# Side-chain preferences of an antibody Fv against a Fic protein Fido domain

The target was the Fido domain of the protein adenylyltransferase Fic from *Nematostella vectensis*. Its site combined helical surfaces with neighbouring loops.

Target sequence: ITIDDIIEIHRRVLGHAHPLEAGRYRSTQVFVSDHVPPAPEDLEKQMNAFNDWLLSKDPEILHPIEFAALSHYKLVYIHPFTDGNGRTARLLMNAILMRAGFPPVIIRFQDRHDYYEYLNQANHGDIRPFIRFVAR

Starting antibody Fv: VH: QVQLVQSGAEVKKPGSSVKVSCKASGGTFSKYPIHWVRQAPGQGLEWMGEINVDYDFIDYNQRFKGRVTITADESTSTAYMELSSLRSEDTAVYYCARMNLKRSSPASVIWGQGTLVTVSS VL: DIVMTQTPLSLSVTPGQPASISCRSSQSLVNRHGVNALHWYLQKPGQSPQLLIYEASNRASGVPDRFSGSGSGTDFTLKISRVEAEDVGVYYCMQALELPLTFGQGTKLEIK

Backbone model:
């Protein structure tokens, strides 16, 4: 899994509806709830660092469920695209899970408030509720 | 404290489209989903769809078969609902609503004032 | 889709008397956390709907204690212990367990 894979996922998420934005980093500052993602000028650096992290994973140290959850969280934290960050992160997480032999995680309507809450807790330093949410 | 203010009434011809706006003021716009609900004259409430900007969820009631498009502009704290291929049966008051219905958080439900859309030849 | 059925559809009540409205769902509304995803709204004449009861039995802020909700699973009841003139309007139950969100047909409450 690399940044190019993430960009391709994003192109598929937005390609027909928003072809000019598909696969491109945002050029504007954005806000996600009370989180302030990196400034546009820092996005390439942040995404390259994320790519390095993706390539350095060790399955003996980091369980695939934890890797999937962290990959999802790191992507939405950076928030590199104008739109489609959530769908891209969910598809990325499921690609990692399925490669490792786990079933994909489907976030049903009744589970969405938990999903939102656990990502908020990750923004405040505690990723463990989100990891448990992904693990089931 | 938080208010949802909708665009004004519209009169439309069959076959055209309408786009209703819903502006949030006095609070966090993007944290909670914005729902769209309509009410035909003398009839009950019908859910049309929802959008959550922060987490990138957009859902539609399949009853409208792709005639509804829900979007948001985070920079202006405004959600939009566009209904295409209008018919006389689409004459209704259209509401936007923020529906935080969870006991674990304070319940917070806010409805816009409604937008009358009249479809007539 | 979850079908919500309200009874009665119309109710005429002498001021000071109790009123009771039933709501039945086509399937259980109990979510993963054991909570009933069933809510009650009042739409007063000329107004937007307003929340009365959430999660079957919790009164929303500012709602008088003469309003109470009960029930679980598929059968729910809204009660008004003593009806007042300002209670006139149409009452709706709504399920929020799964999409599409669905409402009951409404119960119109009038004063005799």
């Amino acid at each position: 899994i690399t940044i190019d894979d993430i960009i391709e996922i994003h192109r598929r998420v937005l390609g027909h509806a928003h072809p000019l934005e598909a696969g491109r980093y945002r050029s504007t500052q954005v806000f996600v709830s009370d989180h302030v993602p990196p400034a546009p000028e820092d996005l390439e650096k942040q995404m390259n660092a994320f790519n390095d992290w993706l390539l350095s994973k060790d399955p003996e140290i980091l369980h695939p469920i934890e890797f999937a959850a962290l990959s999802h969280y790191k992507l939405v934290y950076i928030h590199p695209f104008t739109d489609g960050n959530g769908r891209t992160a969910r598809l990325l997480m499921n690609a990692i899970l399925m490669r490792a032999g786990f079933p994909p995680v489907i976030i049903r309507f009744q589970d969405r408030h938990d999903y939102y809450e656990y990502l908020n807790q990750a923004n405040h330093g505690d990723i463990r509720p989100f990891i448990r949410f992904v693990a089931r | 404290q938080v208010q949802l203010v909708q665009s004004g009434a519209e009169v439309k011809k069959p076959g055209s489209s309408v786009k209703v706006s819903c502006k949030a003021s006095g609070g966090t716009f993007s944290k909670y989903p914005i729902h769209w609900v309509r009410q035909a004259p003398g009839q009950g409430l019908e859910w049309m769809g929802e959008i959550n900007v922060d987490y990138d969820f957009i859902d539609y009631n399949q009853r409208f078969k792709g005639r509804v498009t829900i979007t948001a502009d985070e920079s202006t704290s405004t959600a939009y609902m566009e209904l295409s291929s209008l018919r006389s049966e689409d004459t209704a008051v259209y509401y936007c609503a923020r529906m935080n219905l969870k006991r674990s958080s304070p319940a917070s439900v806010i409805w816009g004032q409604g937008t009358l859309v009249t479809v007539s030849s | 889709d979850i079908v919500m059925t309200q009874t009665p559809l119309s109710l005429s009540v002498t001021p000071g008397q109790p009123a009771s409205i039933s709501c039945r769902s086509s399937q259980s509304l109990v979510n993963r956390h054991g909570v009933n995803a069933l809510h009650w709204y009042l739409q007063k004449p000329g107004q937007s709907p307003q929340l009365l009861i959430y999660e079957a039995s919790n009164r929303a802020s500012g709602v008088p204690d003469r309003f109470s909700g009960s029930g679980s699973g598929t059968d729910f009841t809204l009660k008004i212990s003593r009806v007042e003139a300002e209670d006139v309007g149409v009452y709706y139950c709504m399920q929020a367990l799964e999409l599409p969100l669905t409402f009951g047909q409404g119960t119109k409450l009038e004063i005799k």

The helical part of the site comprised N85–R87, R90 and F109–Y116, while loops supplied V32, S33, T82–G84, I107 and R108. Binder residues carry the prefix VH or VL and are numbered sequentially along each chain; unprefixed residues are the target's. All structures and changes in binding came from computation, not measurement.

## 1. VH D54L

The first edit, VH D54L in CDR-H2, was expected to leave binding much as it was. Aspartate had rested against V32 and hydrogen-bonded to the S33 backbone. Leucine gave up that bond but packed against both residues, perhaps an even trade. The starting design remained the running best.

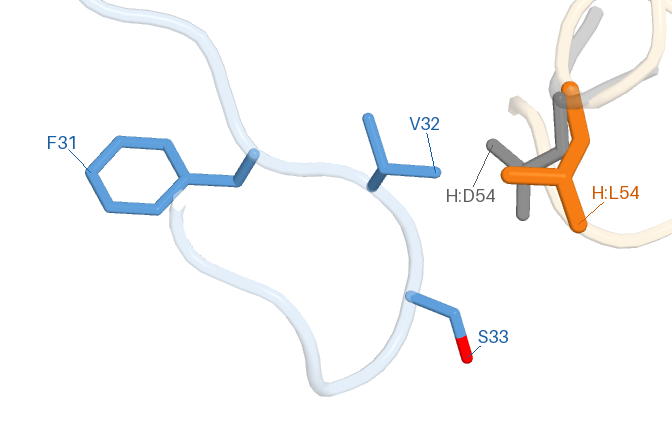
VH D54L beside F31, V32 and S33, with the old side chain gray, the new one orange and target residues blue. In every panel, a dashed line is a polar contact in that particular model; a bond that most other predictions lack is treated as absent in the text.

## 2. VH F57N

VH F57N was expected to hurt binding severely. The phenylalanine had sat among R90, I107, R112, Y115 and Y116, and with asparagine the Fv could not be placed reliably. A small polar amide was probably a poor match for these rings and aliphatic surfaces.

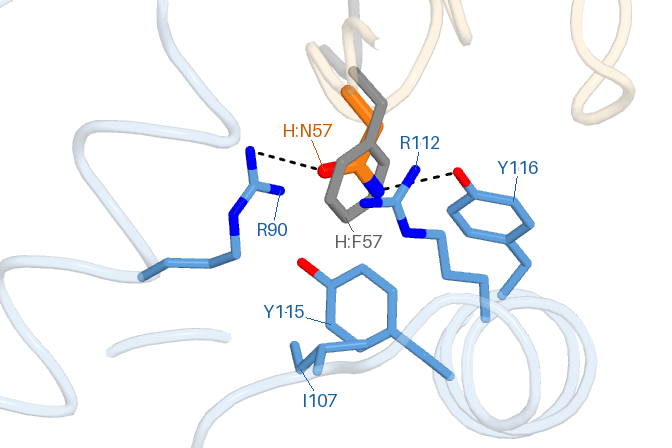
VH F57N among R90, I107, R112, Y115 and Y116.

## 3. VH D54K, Y55L, F57M and K102R

Together, VH D54K, VH Y55L, VH F57M and VH K102R were expected to do serious harm. The original residues had reached V32, S33 and the surface around Y115. No dependable binding mode emerged, so contacts could not assign the loss to any one edit.

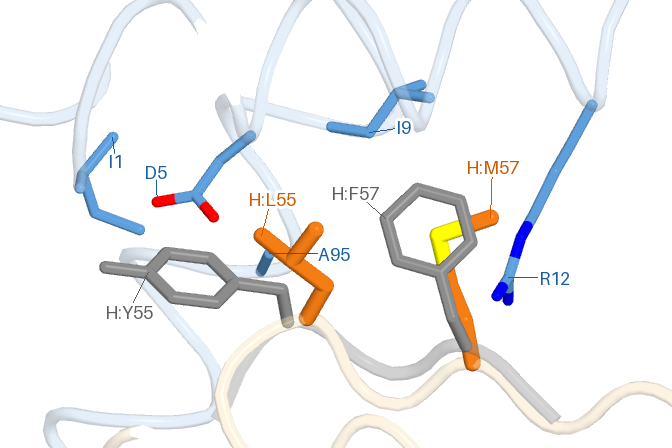
VH Y55L and VH F57M, with the old binder laid onto the new pose, near I1, D5, I9, R12 and A95.

## 4. VH D54K and K102R

Pairing just VH D54K and VH K102R made little predicted difference. The new lysine hydrogen-bonded to S33, and the arginine in CDR-H3 lay against Y116 as well as H113, although VH Y55 lost contact with Y115 and L119. This pair alone thus did not explain the preceding result.

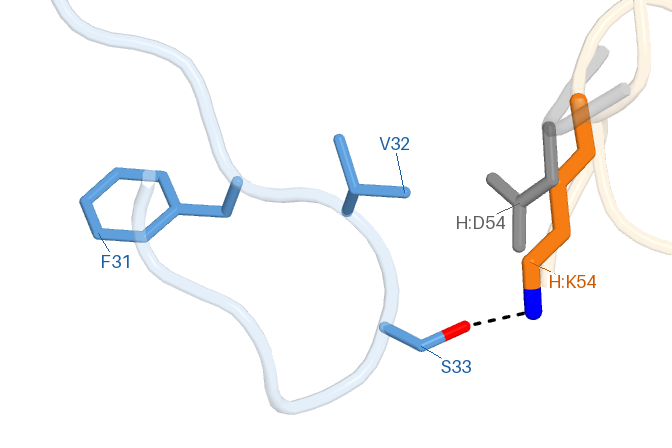
VH D54K beside F31, V32 and S33.

## 5. VH V53R and F57M

The candidate carrying VH V53R and VH F57M was expected to help and became the running best. Valine had made no steady contact, and arginine only grazed T82. Methionine kept the ring's packing against R90, R112 and Y115, though not I107, suggesting that a flexible hydrophobic chain could serve here. These contacts did not explain the gain, and neither edit was tested alone.

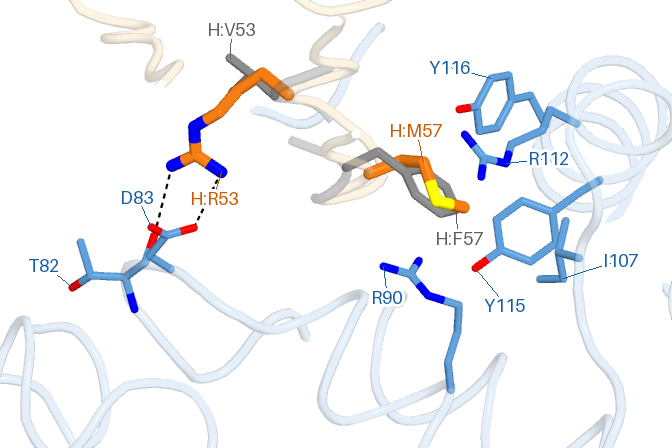
VH F57M and VH V53R with T82, D83, R90, I107, R112 and Y115.

## 6. VH D54K, Y55A and M57F with VL R32N

No net change was predicted for VH D54K, VH Y55A, VH M57F and VL R32N combined. Lysine lost the hold on V32 and S33, while phenylalanine met the same partners as methionine. Alanine preserved the bond from its backbone to R90, which needs no particular side chain. In CDR-L1, asparagine replaced the salt bridge to D111 with a hydrogen bond.

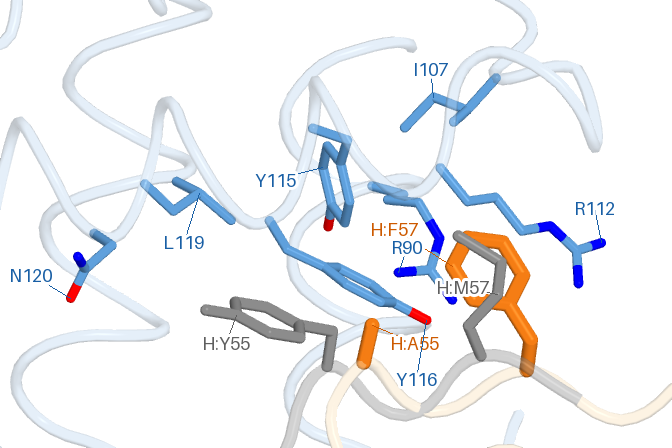
VH Y55A and VH M57F with R90, R112, Y115, Y116 and L119.

## 7. VH D54Q

On its own, VH D54Q was expected to hurt. Glutamine stayed against V32 but lost the packing and hydrogen bond to S33. Leucine had shed that bond without penalty in the starting design, so its loss was at most a partial explanation.

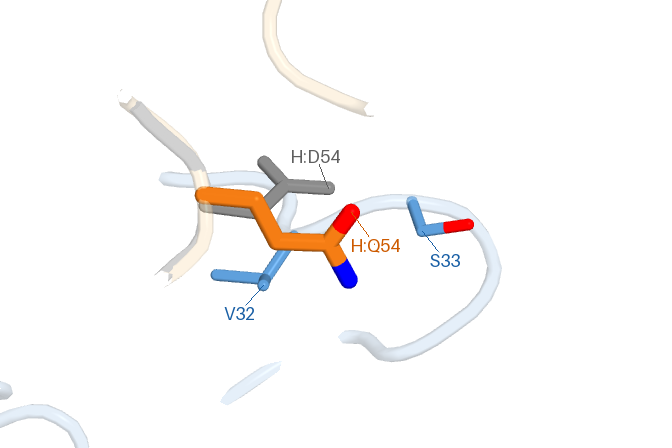
VH D54Q next to V32 and S33.

## 8. VL L99E

In CDR-L3, VL L99E was expected neither to help nor to hurt. Glutamate retained leucine's contact with F109 and added a salt bridge to R112. The cost of taking a carboxylate out of water may have cancelled the attraction.

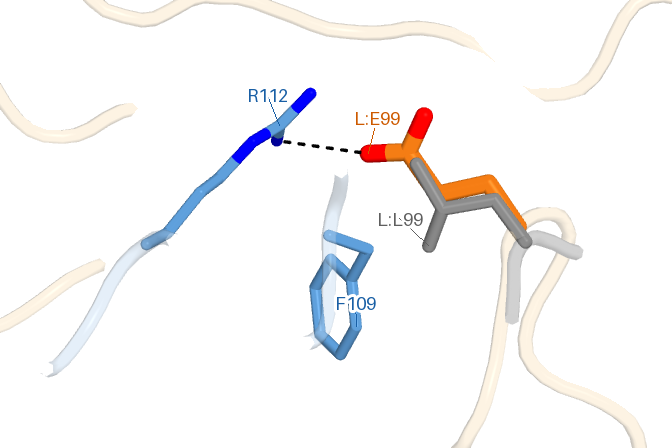
VL L99E with F109 and R112.

## 9. VH D54L, Y55L, K102L and P106I

As a set, VH D54L, VH Y55L, VH K102L and VH P106I were expected to help, and all entered the running best. VH L54 lay against Y116 instead of V32 and S33. VH L55 kept its backbone bond to R90 and nestled against R112, Y115 and Y116, while VH M57 reached I107. In CDR-H3, VH L102 left H113 and only brushed F109, and VH I106, like the proline, had no lasting partner. Better hydrophobic packing by CDR-H2 was a plausible cause, but no edit could be credited individually.

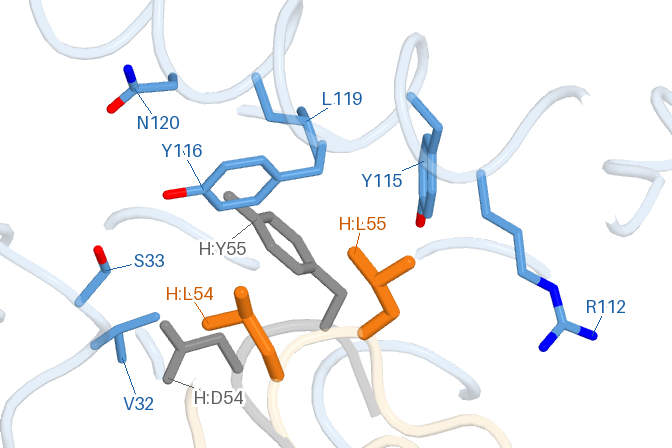
VH Y55L and VH D54L with V32, S33, R112, Y115 and Y116.

## 10. VH D56S and L102Q with VL H33N and L97T

A large loss was predicted when VH D56S, VH L102Q, VL H33N and VL L97T came together. VH D56 had formed a salt bridge with R87 and hydrogen bonds to the G86 and R87 backbone, near the start of a helix, where free amide groups suit a carboxylate. Serine kept the G86 bond but lost G84 and R87. Elsewhere, glutamine met H113, asparagine preserved the bond to D114, and threonine loosened the contact with Q110. Removing the carboxylate seemed the likeliest cause, although it was not isolated.

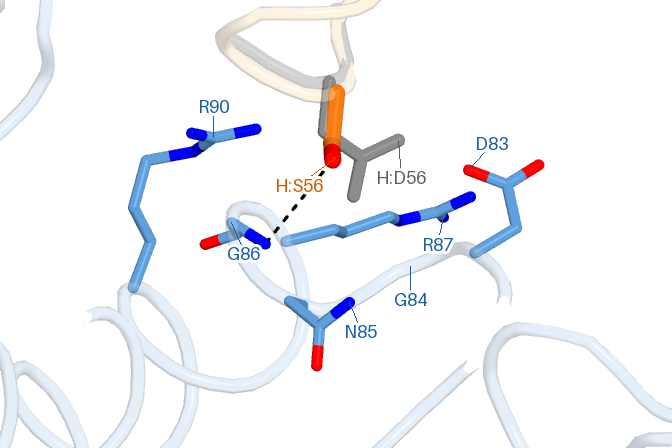
VH D56S beside D83, G84, N85, G86, R87 and R90.

## 11. VL N31H

VL N31H left expected binding essentially unchanged. Asparagine had scarcely reached Q110, whereas histidine packed against it and bonded to its backbone. The neighbouring VL R32 switched its salt bridge from D111 to D114, suggesting a rearrangement of CDR-L1 contacts without net benefit.

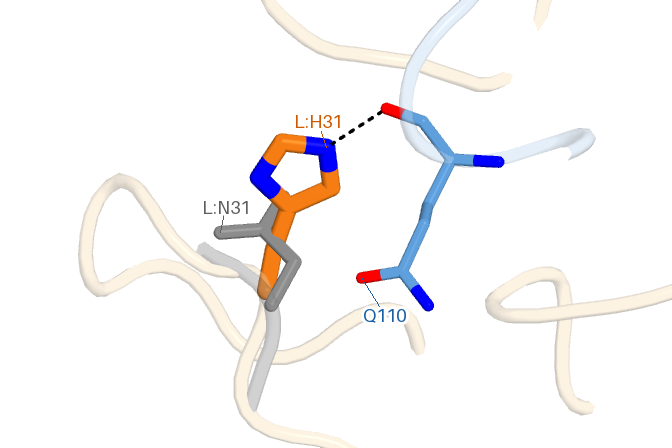
VL N31H next to Q110.

## 12. VH S105E

The CDR-H3 edit VH S105E was expected to help slightly and was carried forward. Neither serine nor glutamate touched the target consistently, so direct contacts offered no explanation.

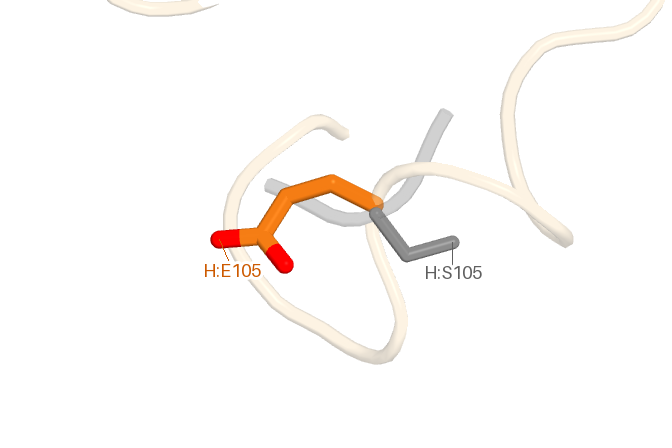
VH S105E, with no target residue close enough to be drawn.

## 13. VH L54K, L102R and I106K with VL A96S

Combining VH L54K, VH L102R, VH I106K and VL A96S was expected to hurt. VH K54 and VH R102 still lay against Y116 and H113, respectively, and hydrogen-bonded to them, while the other edited positions remained peripheral. However, VL H33 stopped packing against D114, as did VL L97 against Q110. Those losses, or added positive charge near an arginine-rich site, may have been responsible.

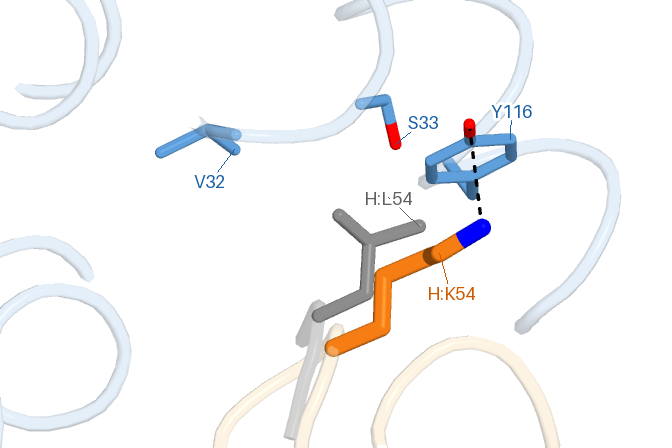
VH L54K with V32, S33 and Y116.

## 14. VL R32Y

Predicted binding held steady with VL R32Y. Arginine had paired with D111 but also sat near the like-charged R108. Tyrosine gave up both the attraction and the repulsion, possibly in balance, while resting on R136 and bonding through its backbone to Q110.

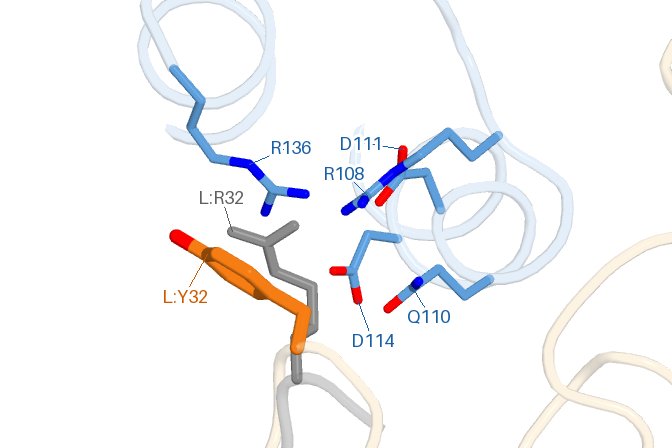
VL R32Y among R108, Q110, D111, D114 and R136.

## 15. VH R53Y, L54S and L102N with VL R32S

The candidate with VH R53Y, VH L54S, VH L102N and VL R32S was expected to hurt binding. In the running best, VH R53 formed a salt bridge with D83, as VL R32 did with D111, and both disappeared. The polar replacements for the leucines still reached Y116 and H113. Since tyrosine had made the D111 bridge dispensable, the lost D83 pairing or reduced hydrophobic surface seemed likelier causes.

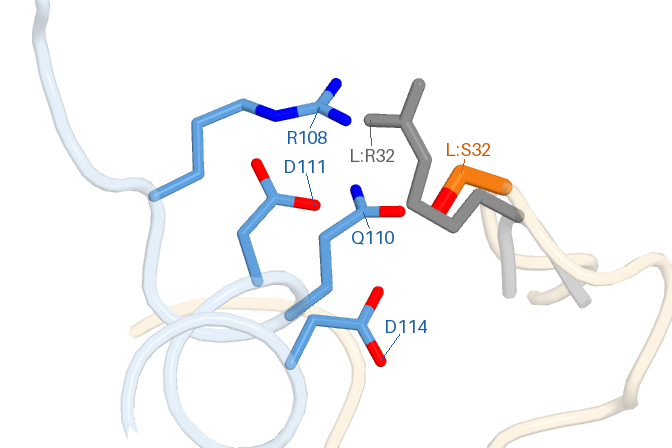
VL R32S with R108, Q110, D111 and D114.

## 16. VH L102F

Little effect was expected from VH L102F. Leucine had packed against H113 and bonded to it through its own backbone. Phenylalanine lost that bond but spread across R112 and H113, apparently an equivalent arrangement.

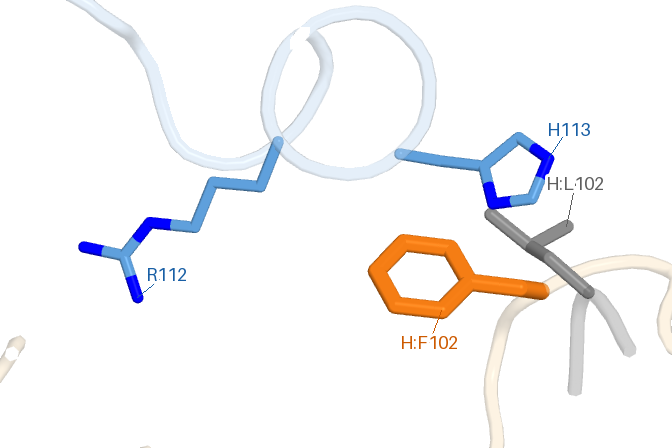
VH L102F against R112 and H113.

## What the predictions favored

Candidate 12 was the best overall, carrying V53R, D54L, Y55L, F57M, K102L, S105E and P106I, all in VH. It was predicted to bind far better than the starting design, with a confidently modelled interface.

Its sequence: VH: QVQLVQSGAEVKKPGSSVKVSCKASGGTFSKYPIHWVRQAPGQGLEWMGEINRLLDMIDYNQRFKGRVTITADESTSTAYMELSSLRSEDTAVYYCARMNLLRSEIASVIWGQGTLVTVSS VL: DIVMTQTPLSLSVTPGQPASISCRSSQSLVNRHGVNALHWYLQKPGQSPQLLIYEASNRASGVPDRFSGSGSGTDFTLKISRVEAEDVGVYYCMQALELPLTFGQGTKLEIK

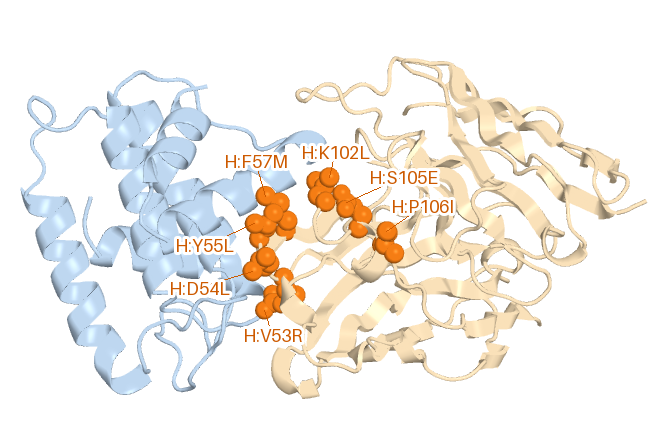
The whole final complex, with the target pale blue, the binder pale orange and side chains that differ from the start as orange spheres.

The predictions favored an interface carried by CDR-H2. Aspartate at VH 56 engaged G86 and R87, leucines at VH 54 and VH 55 and methionine at VH 57 covered the surface around Y115 and Y116, and arginine at VH 53 met D83. VH E50 and VH D59, never varied, paired with R112. Around this core, VH L102 met H113, the CDR-L3 leucines covered F109 and Q110, and VL H33 bonded to D114.

Single edits at VH 102, VL 31, VL 32 and VL 99 were tolerated, but their new contacts brought no predicted gain. The clearest choices to avoid were asparagine at VH 57 and, less severely, glutamine at VH 54. With less certainty, because the edits came in groups, the predictions also disfavored removing the VH 56 carboxylate or the VH 53 arginine, and replacing several hydrophobic VH residues with basic ones.